# Mutating a minibinder against a cyanobacterial histidine kinase

The starting design is a 94-residue minibinder modelled against a response regulator receiver sensor signal transduction histidine kinase from Oscillatoriales, possibly just one domain of it.

Target sequence: MNQDIISSHSNLLIVDDEPDNIRVLSALLNQQGYYVRKAINAPMAMIAIESLKPDVILLDIRMPGVNGYELCRQLKSNLETHEIPIIFISALNQIEDIMQAFSAGGVDYITKPFKVDEVLARVKNQLTICNLKKKLMEQNQQLLQQN

Starting design: SKNPLFKDPAEFLANIRKALGGNSDDLPDEFSEAQKKDLAELLQVISPESYDEFVEAFKQAKELRDKNPDFYLLVTNEALVGVMFALLRFYASR

Here is the predicted structure of the unmutated complex.
């Protein structure tokens, strides 16, 4: 088995008020070796984020109270959380809905019903970008110290 | 006769630029390797009819941003490419 450093250390947060969506996504992502946490609303999501900053958030838009757009904007306006990549997964498919997701700071958007392989590919893509950014920051820091 | 939808990502980009009025600096000169892979898969499965619908949806998305720049301030050119791929995936999945 090829042990990918990204998959063995990555933690994900799923935010969705529908238990069946959480159950399906959790099982899928756990099978890949990711550490998966779950929240059914924005207050639970904030508690989970404060406890351990996730590498990627999977976020549904329609939730009671604070919706997914509002939660995303809150996270992007906070210096401690603005760098966390947020992938929207939603049944909403209108142009304005997708545009609003990216306007809120989302990095990707998946319409339901989703394909298993698509979710896995989009999550892996964001984790790869995250780890490349970390490596570049480490290399730049090393180069500055060598001066 | 043979008529593949597009030979490569550059031909796709030229088609989208043409649909947007010819000279759109909003689109990159070249996609990332991950984007090229996504594009190749999506263009293999999308019907010509769904592709036309995708193009119209993307034109509308760009128009919404351009006509409402303060409301869509965070929809940068990079984000607009993200919107494009999200729309393409939706229309390819039908």
């Amino acid at each position: 088995m090829n042990q990918d450093i990204i998959s063995s250390h990555s933690n994900l947060l799923i935010v969705d008020d529908e238990p069946d969506n959480i159950r399906v996504l959790s099982a899928l992502l756990n099978q890949q070796g990711y550490y998966v946490r779950k929240a059914i609303n924005a207050p639970m999501a904030m508690i989970a984020i404060e406890s351990l900053k996730p590498d990627v958030i999977l976020l549904d838009i329609r939730m009671p109270g604070v919706n997914g757009y509002e939660l995303c904007r809150q996270l992007k306006s906070n210096l401690e959380t603005h760098e966390i990549p947020i992938i929207f997964i939603s049944a909403l498919n209108q142009i304005e809905d997708i545009m609003q997701a990216f306007s809120a700071g989302g990095v990707d958007y998946i319409t339901k019903p989703f394909k298993v392989d698509e979710v896995l590919a989009r999550v892996k893509n964001q984790l790869t970008i995250c780890n490349l950014k970390k490596k570049l920051m480490e290399q730049n820091q090393q180069l500055l110290q060598q001066n | 006769s043979k008529n593949p939808l597009f030979k490569d990502p550059a031909e796709f980009l030229a088609n989208i630029r043409k649909a947007l009025g010819g000279n759109s600096d909003d689109l990159p000169d070249e996609f990332s390797e991950a984007q090229k892979k996504d594009l190749a898969e999506l263009l293999q499965v999308i019907s010509p009819e769904s592709y036309d619908e995708f193009v119209e949806a993307f034109k509308q998305a760009k128009e919404l941003r351009d006509k409402n720049p303060d409301f869509y301030l965070l929809v940068t050119n990079e984000a607009l490419v993200g919107v494009m791929f999200a729309l393409l995936r939706f229309y390819a999945s039908r």

The binder's third helix lays A57, Q60, A61 and L64 against target I95, E96 and M99, and the following loop reaches target M99 and S103. In the fourth helix, V83 and L87 cover target I98, M99 and F102, while F90 meets target N93 and T111. Salt bridges join binder R89 to target D108 and E118, and binder D38 to target R122.

All structures and binding effects here are computed and would need confirming by experiment. Each variant adds one binder mutation to the template, the best design so far.

## A61W

A61, in the third helix, rests against target M99. How should A61W rank against the template?

Far below it in predicted binding. No reliable bound arrangement emerges, plausibly because tryptophan cannot fit where a methyl group sits.

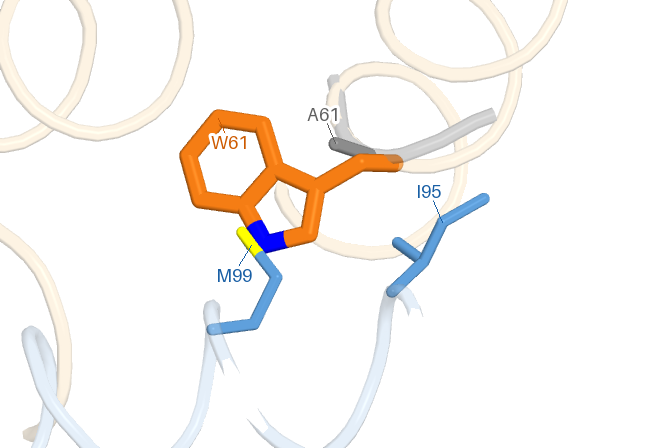
A61W laid onto the template's pose, with the old side chain gray, the new one orange, and target I95 and M99 blue. Each close-up shows one of several predicted models, with close polar atoms joined by dashes; only those that persist from model to model count as bonds in the text.

## L74G

Loop residue L74 leans on target S103. Imagine a binder differing only by L74G: how would its affinity compare?

It is predicted to be far higher, and this variant becomes the template. Glycine only grazes target F102 and S103. Binder F71 now meets target Q100 and binder R89 presses against target R122, though binder L87 leaves target I98. Shedding the side chain may let the loop settle more comfortably.

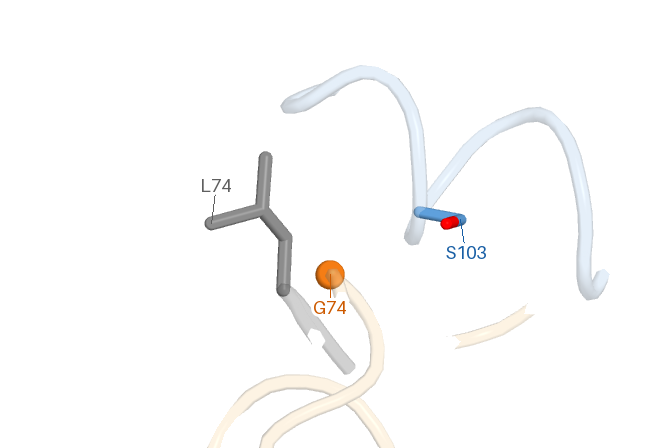
L74G beside target S103.

## R65M

R65, in the third helix, only brushes target M99. Does R65M tend to improve or spoil binding?

It is predicted to spoil it badly, leaving no dependable pose. So faint a contact does not explain the loss, although arginine's charge might help support the binder's own structure.

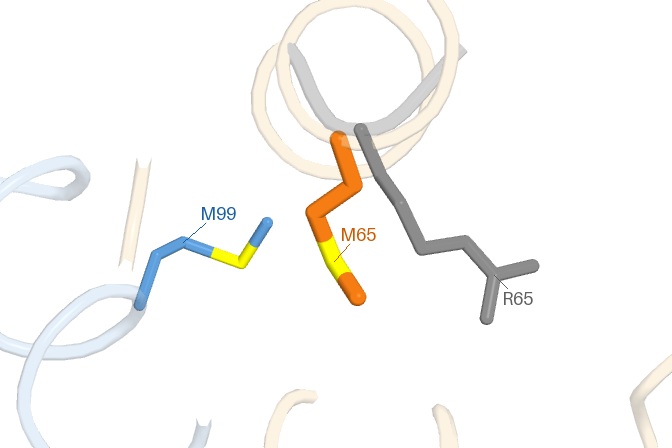
R65M laid onto the template's pose, with target M99.

## F71K

Loop residue F71 lies against target Q100. Would F71K bind better or worse than the template?

Better, by prediction, so it joins L74G in the template. Lysine gives up that contact and just skims target S103. A side chain with a polar end may suit these polar surroundings better than a purely hydrophobic ring.

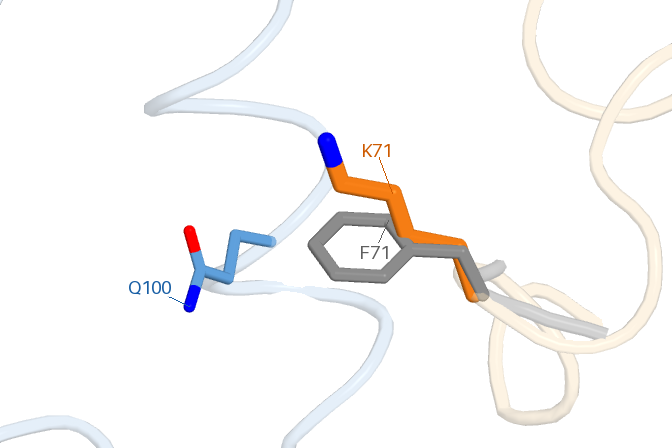
F71K beside target Q100.

## V83F

V83, in the fourth helix, nestles among target I98, M99 and F102. Where should V83F rank against the template?

Far below it in computed binding. The variant cannot be placed on the target with confidence. Although phenylalanine is hydrophobic like this patch, it is probably too bulky for the space.

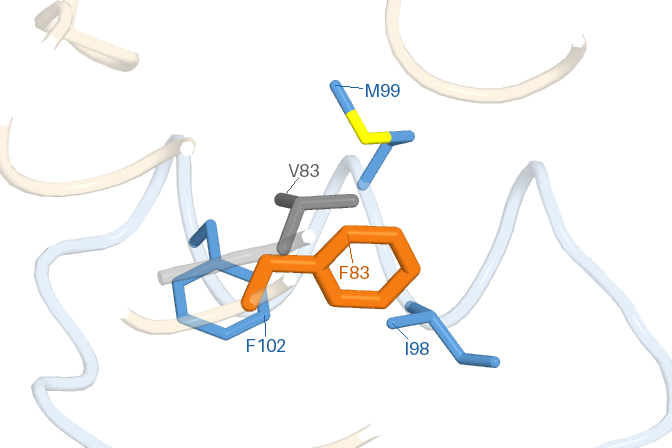
V83F with target I98, M99 and F102.

## P48D

P48, in the third helix, makes no lasting contact with the target. With P48D as the only difference, how would affinity compare?

It is expected to be lower. Aspartate also stays clear of the target. Binder L80 gains contact with target M99, while the backbone hydrogen bond from binder G74 to target S103 disappears. The effect is presumably indirect, perhaps through the loss of proline's rigidity.

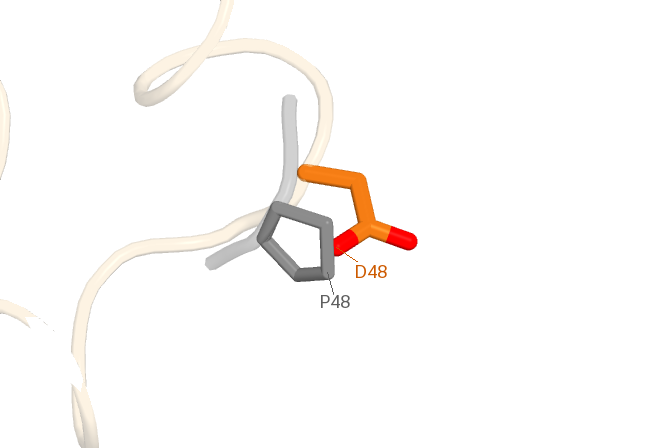
P48D, with no target residue near enough to draw.

## V75A

Loop residue V75 touches target M99 and S103. Is V75A likely to help or harm binding?

The prediction is that it harms it. Alanine hardly reaches either residue. Binder R65 and A79 pick up target M99 and F102, respectively, but binder G74 loses its hydrogen bond and binder R89 its packing against target R122. The loop seems to need more than a methyl group here.

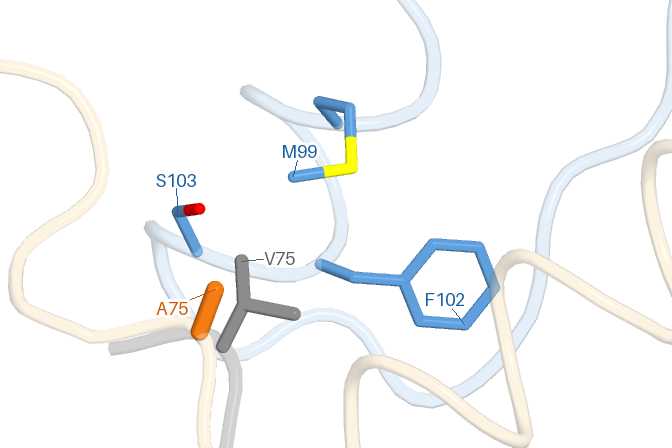
V75A with target M99, F102 and S103.

## L64V

L64, in the third helix, sits against target E96. Would L64V bind better or worse than the template?

Worse, as modelled. Valine keeps no consistent target contact, probably because it is one carbon shorter. Its branching near the backbone also suits helices less well.

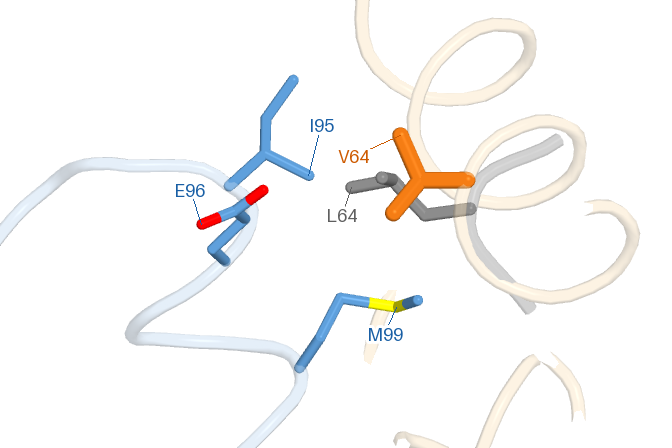
L64V with target I95, E96 and M99.

## L64H

The template retains L64 and its contact with target E96. How should L64H rank?

Far below the template in predicted binding. Histidine merely brushes target I95, although binder A79 gains contact with target F102. A flat, polar ring apparently cannot reproduce leucine's packing.

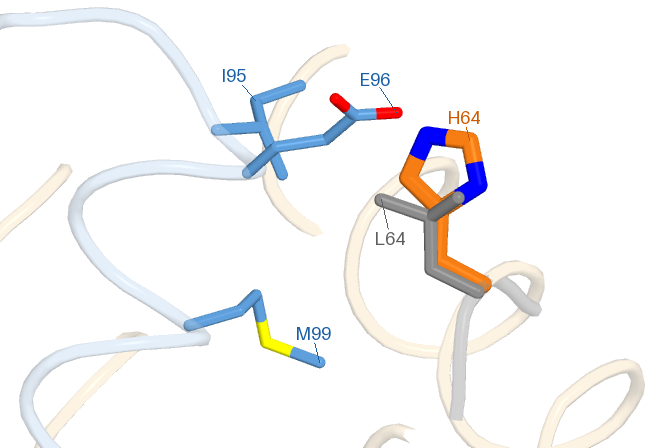
L64H with target I95, E96 and M99.

## V83M

Suppose V83M replaces the valine touching target I98, M99 and F102. How would affinity compare?

It is computed to be much lower. Methionine keeps target M99 and F102 but misses I98. Binder L64 and L87 gain target M99 and I95, respectively, while binder V75 loses target M99. Together with V83F, this suggests that larger side chains disturb a close fit.

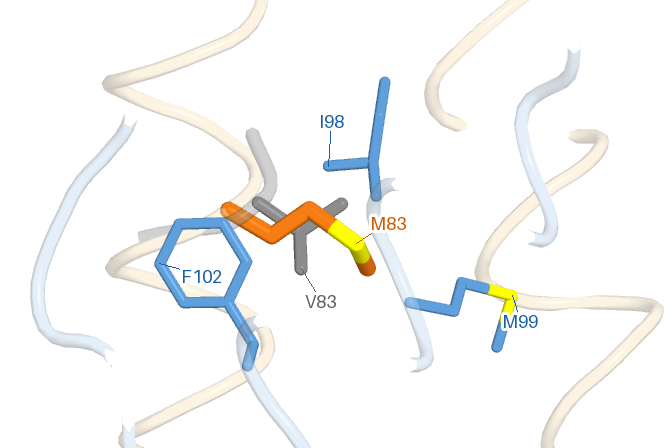
V83M with target I98, M99 and F102.

## A61L

A61L enlarges the alanine resting on target M99. Does it tend to improve or spoil binding?

It is expected to spoil it severely. Leucine still touches target M99, but binder Q60 loses target I95, and binder G74 loses its hydrogen bond to target S103. As with tryptophan, extra bulk probably prevents the helix from seating properly.

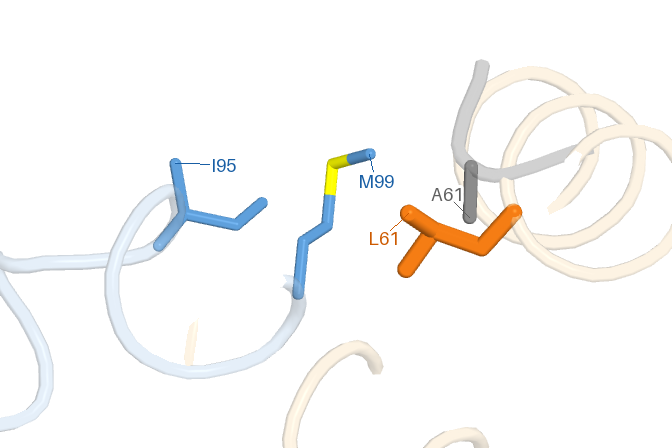
A61L with target I95 and M99.

## R89E

R89, in the fourth helix, forms salt bridges with target D108 and E118 while lying against the like-charged target R122. Would R89E bind better or worse?

Far worse, by prediction. Glutamate pairs with target R122, but forfeits both original bridges and presses its negative charge against target E118. The acidic pair seems to matter more than the neighboring arginine.

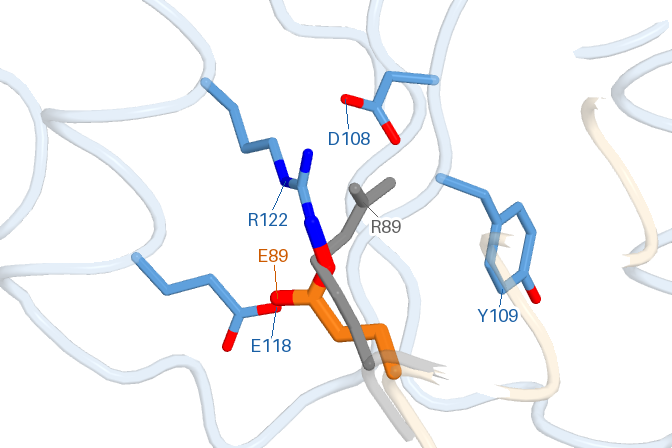
R89E with target D108, Y109, E118 and R122.

## F90L

F90, in the fourth helix, contacts target N93 and T111. Where should F90L rank against the template?

Above it in predicted binding, so the mutation is carried forward. Leucine keeps target N93 and lets go of target T111. The contacts alone do not explain the gain, though a smaller side chain may fit more easily.

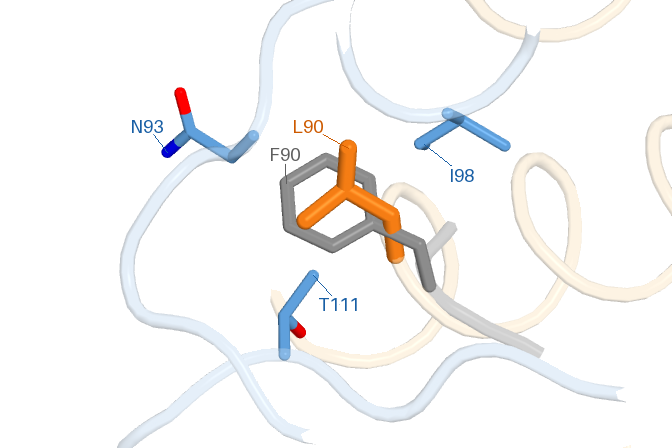
F90L with target N93, I98 and T111.

## V75M

V75 still touches target M99 and S103. If the binder differs only by V75M, how does its affinity compare?

Predicted affinity is roughly unchanged, and the template keeps valine. Methionine holds both contacts and adds target F102. Binder L64 also reaches target M99, and binder K71 forms a salt bridge with target E96. The cost of ordering a flexible side chain may offset these additions.

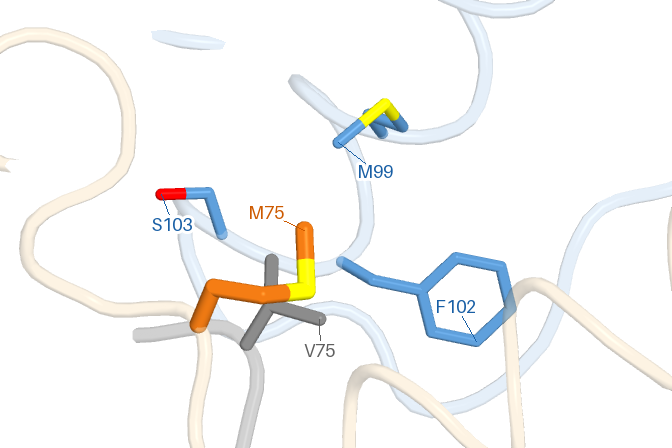
V75M with target M99, F102 and S103.

## K71Y

Loop residue K71 scarcely reaches target S103. Does K71Y tend to improve or spoil binding?

It is predicted to do neither, so lysine stays. Tyrosine forms a hydrogen bond with target Q100. Both residues have a polar tip that phenylalanine lacks, which may be what this position rewards.

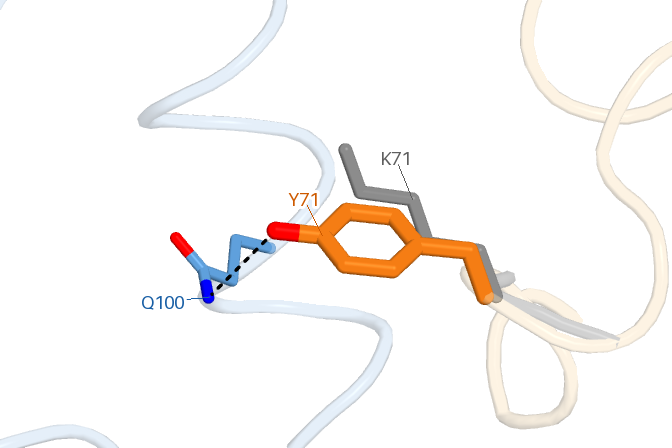
K71Y beside target Q100.

## The design with L74G, F71K and F90L

The best design overall carries these three mutations. Its predicted binding is far better than that of the starting design, and its interface is modelled with confidence.

Final design: SKNPLFKDPAEFLANIRKALGGNSDDLPDEFSEAQKKDLAELLQVISPESYDEFVEAFKQAKELRDKNPDKYLGVTNEALVGVMFALLRLYASR

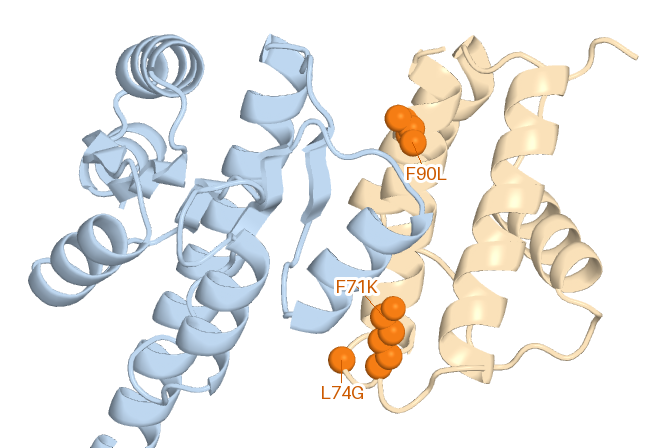
The final complex, with the target pale blue, the binder pale orange, and side chains that differ from the start as orange spheres.

## What does this target want from a binder?

The predictions favor a closely fitted, mostly hydrophobic surface over target I95, I98, M99 and F102, supplied by binder A57, Q60, A61, Y72, V75, A79 and V83. They favor a small alanine at binder position 61, a compact valine at 83, and leucine at 64 to reach target E96. Position 75 accepts valine or methionine.

Around that patch, the favored binder pairs R89 with target D108 and E118, and D38 with target R122. It has glycine at 74, lysine or tyrosine at 71, and leucine at 90. It also retains P48 and R65, despite their having little or no target contact.

The predictions argue against adding bulk at binder positions 61 or 83, shortening 64 or 75, placing histidine at 64, and reversing the charge at 89. Extra contacts alone do not ensure better predicted binding.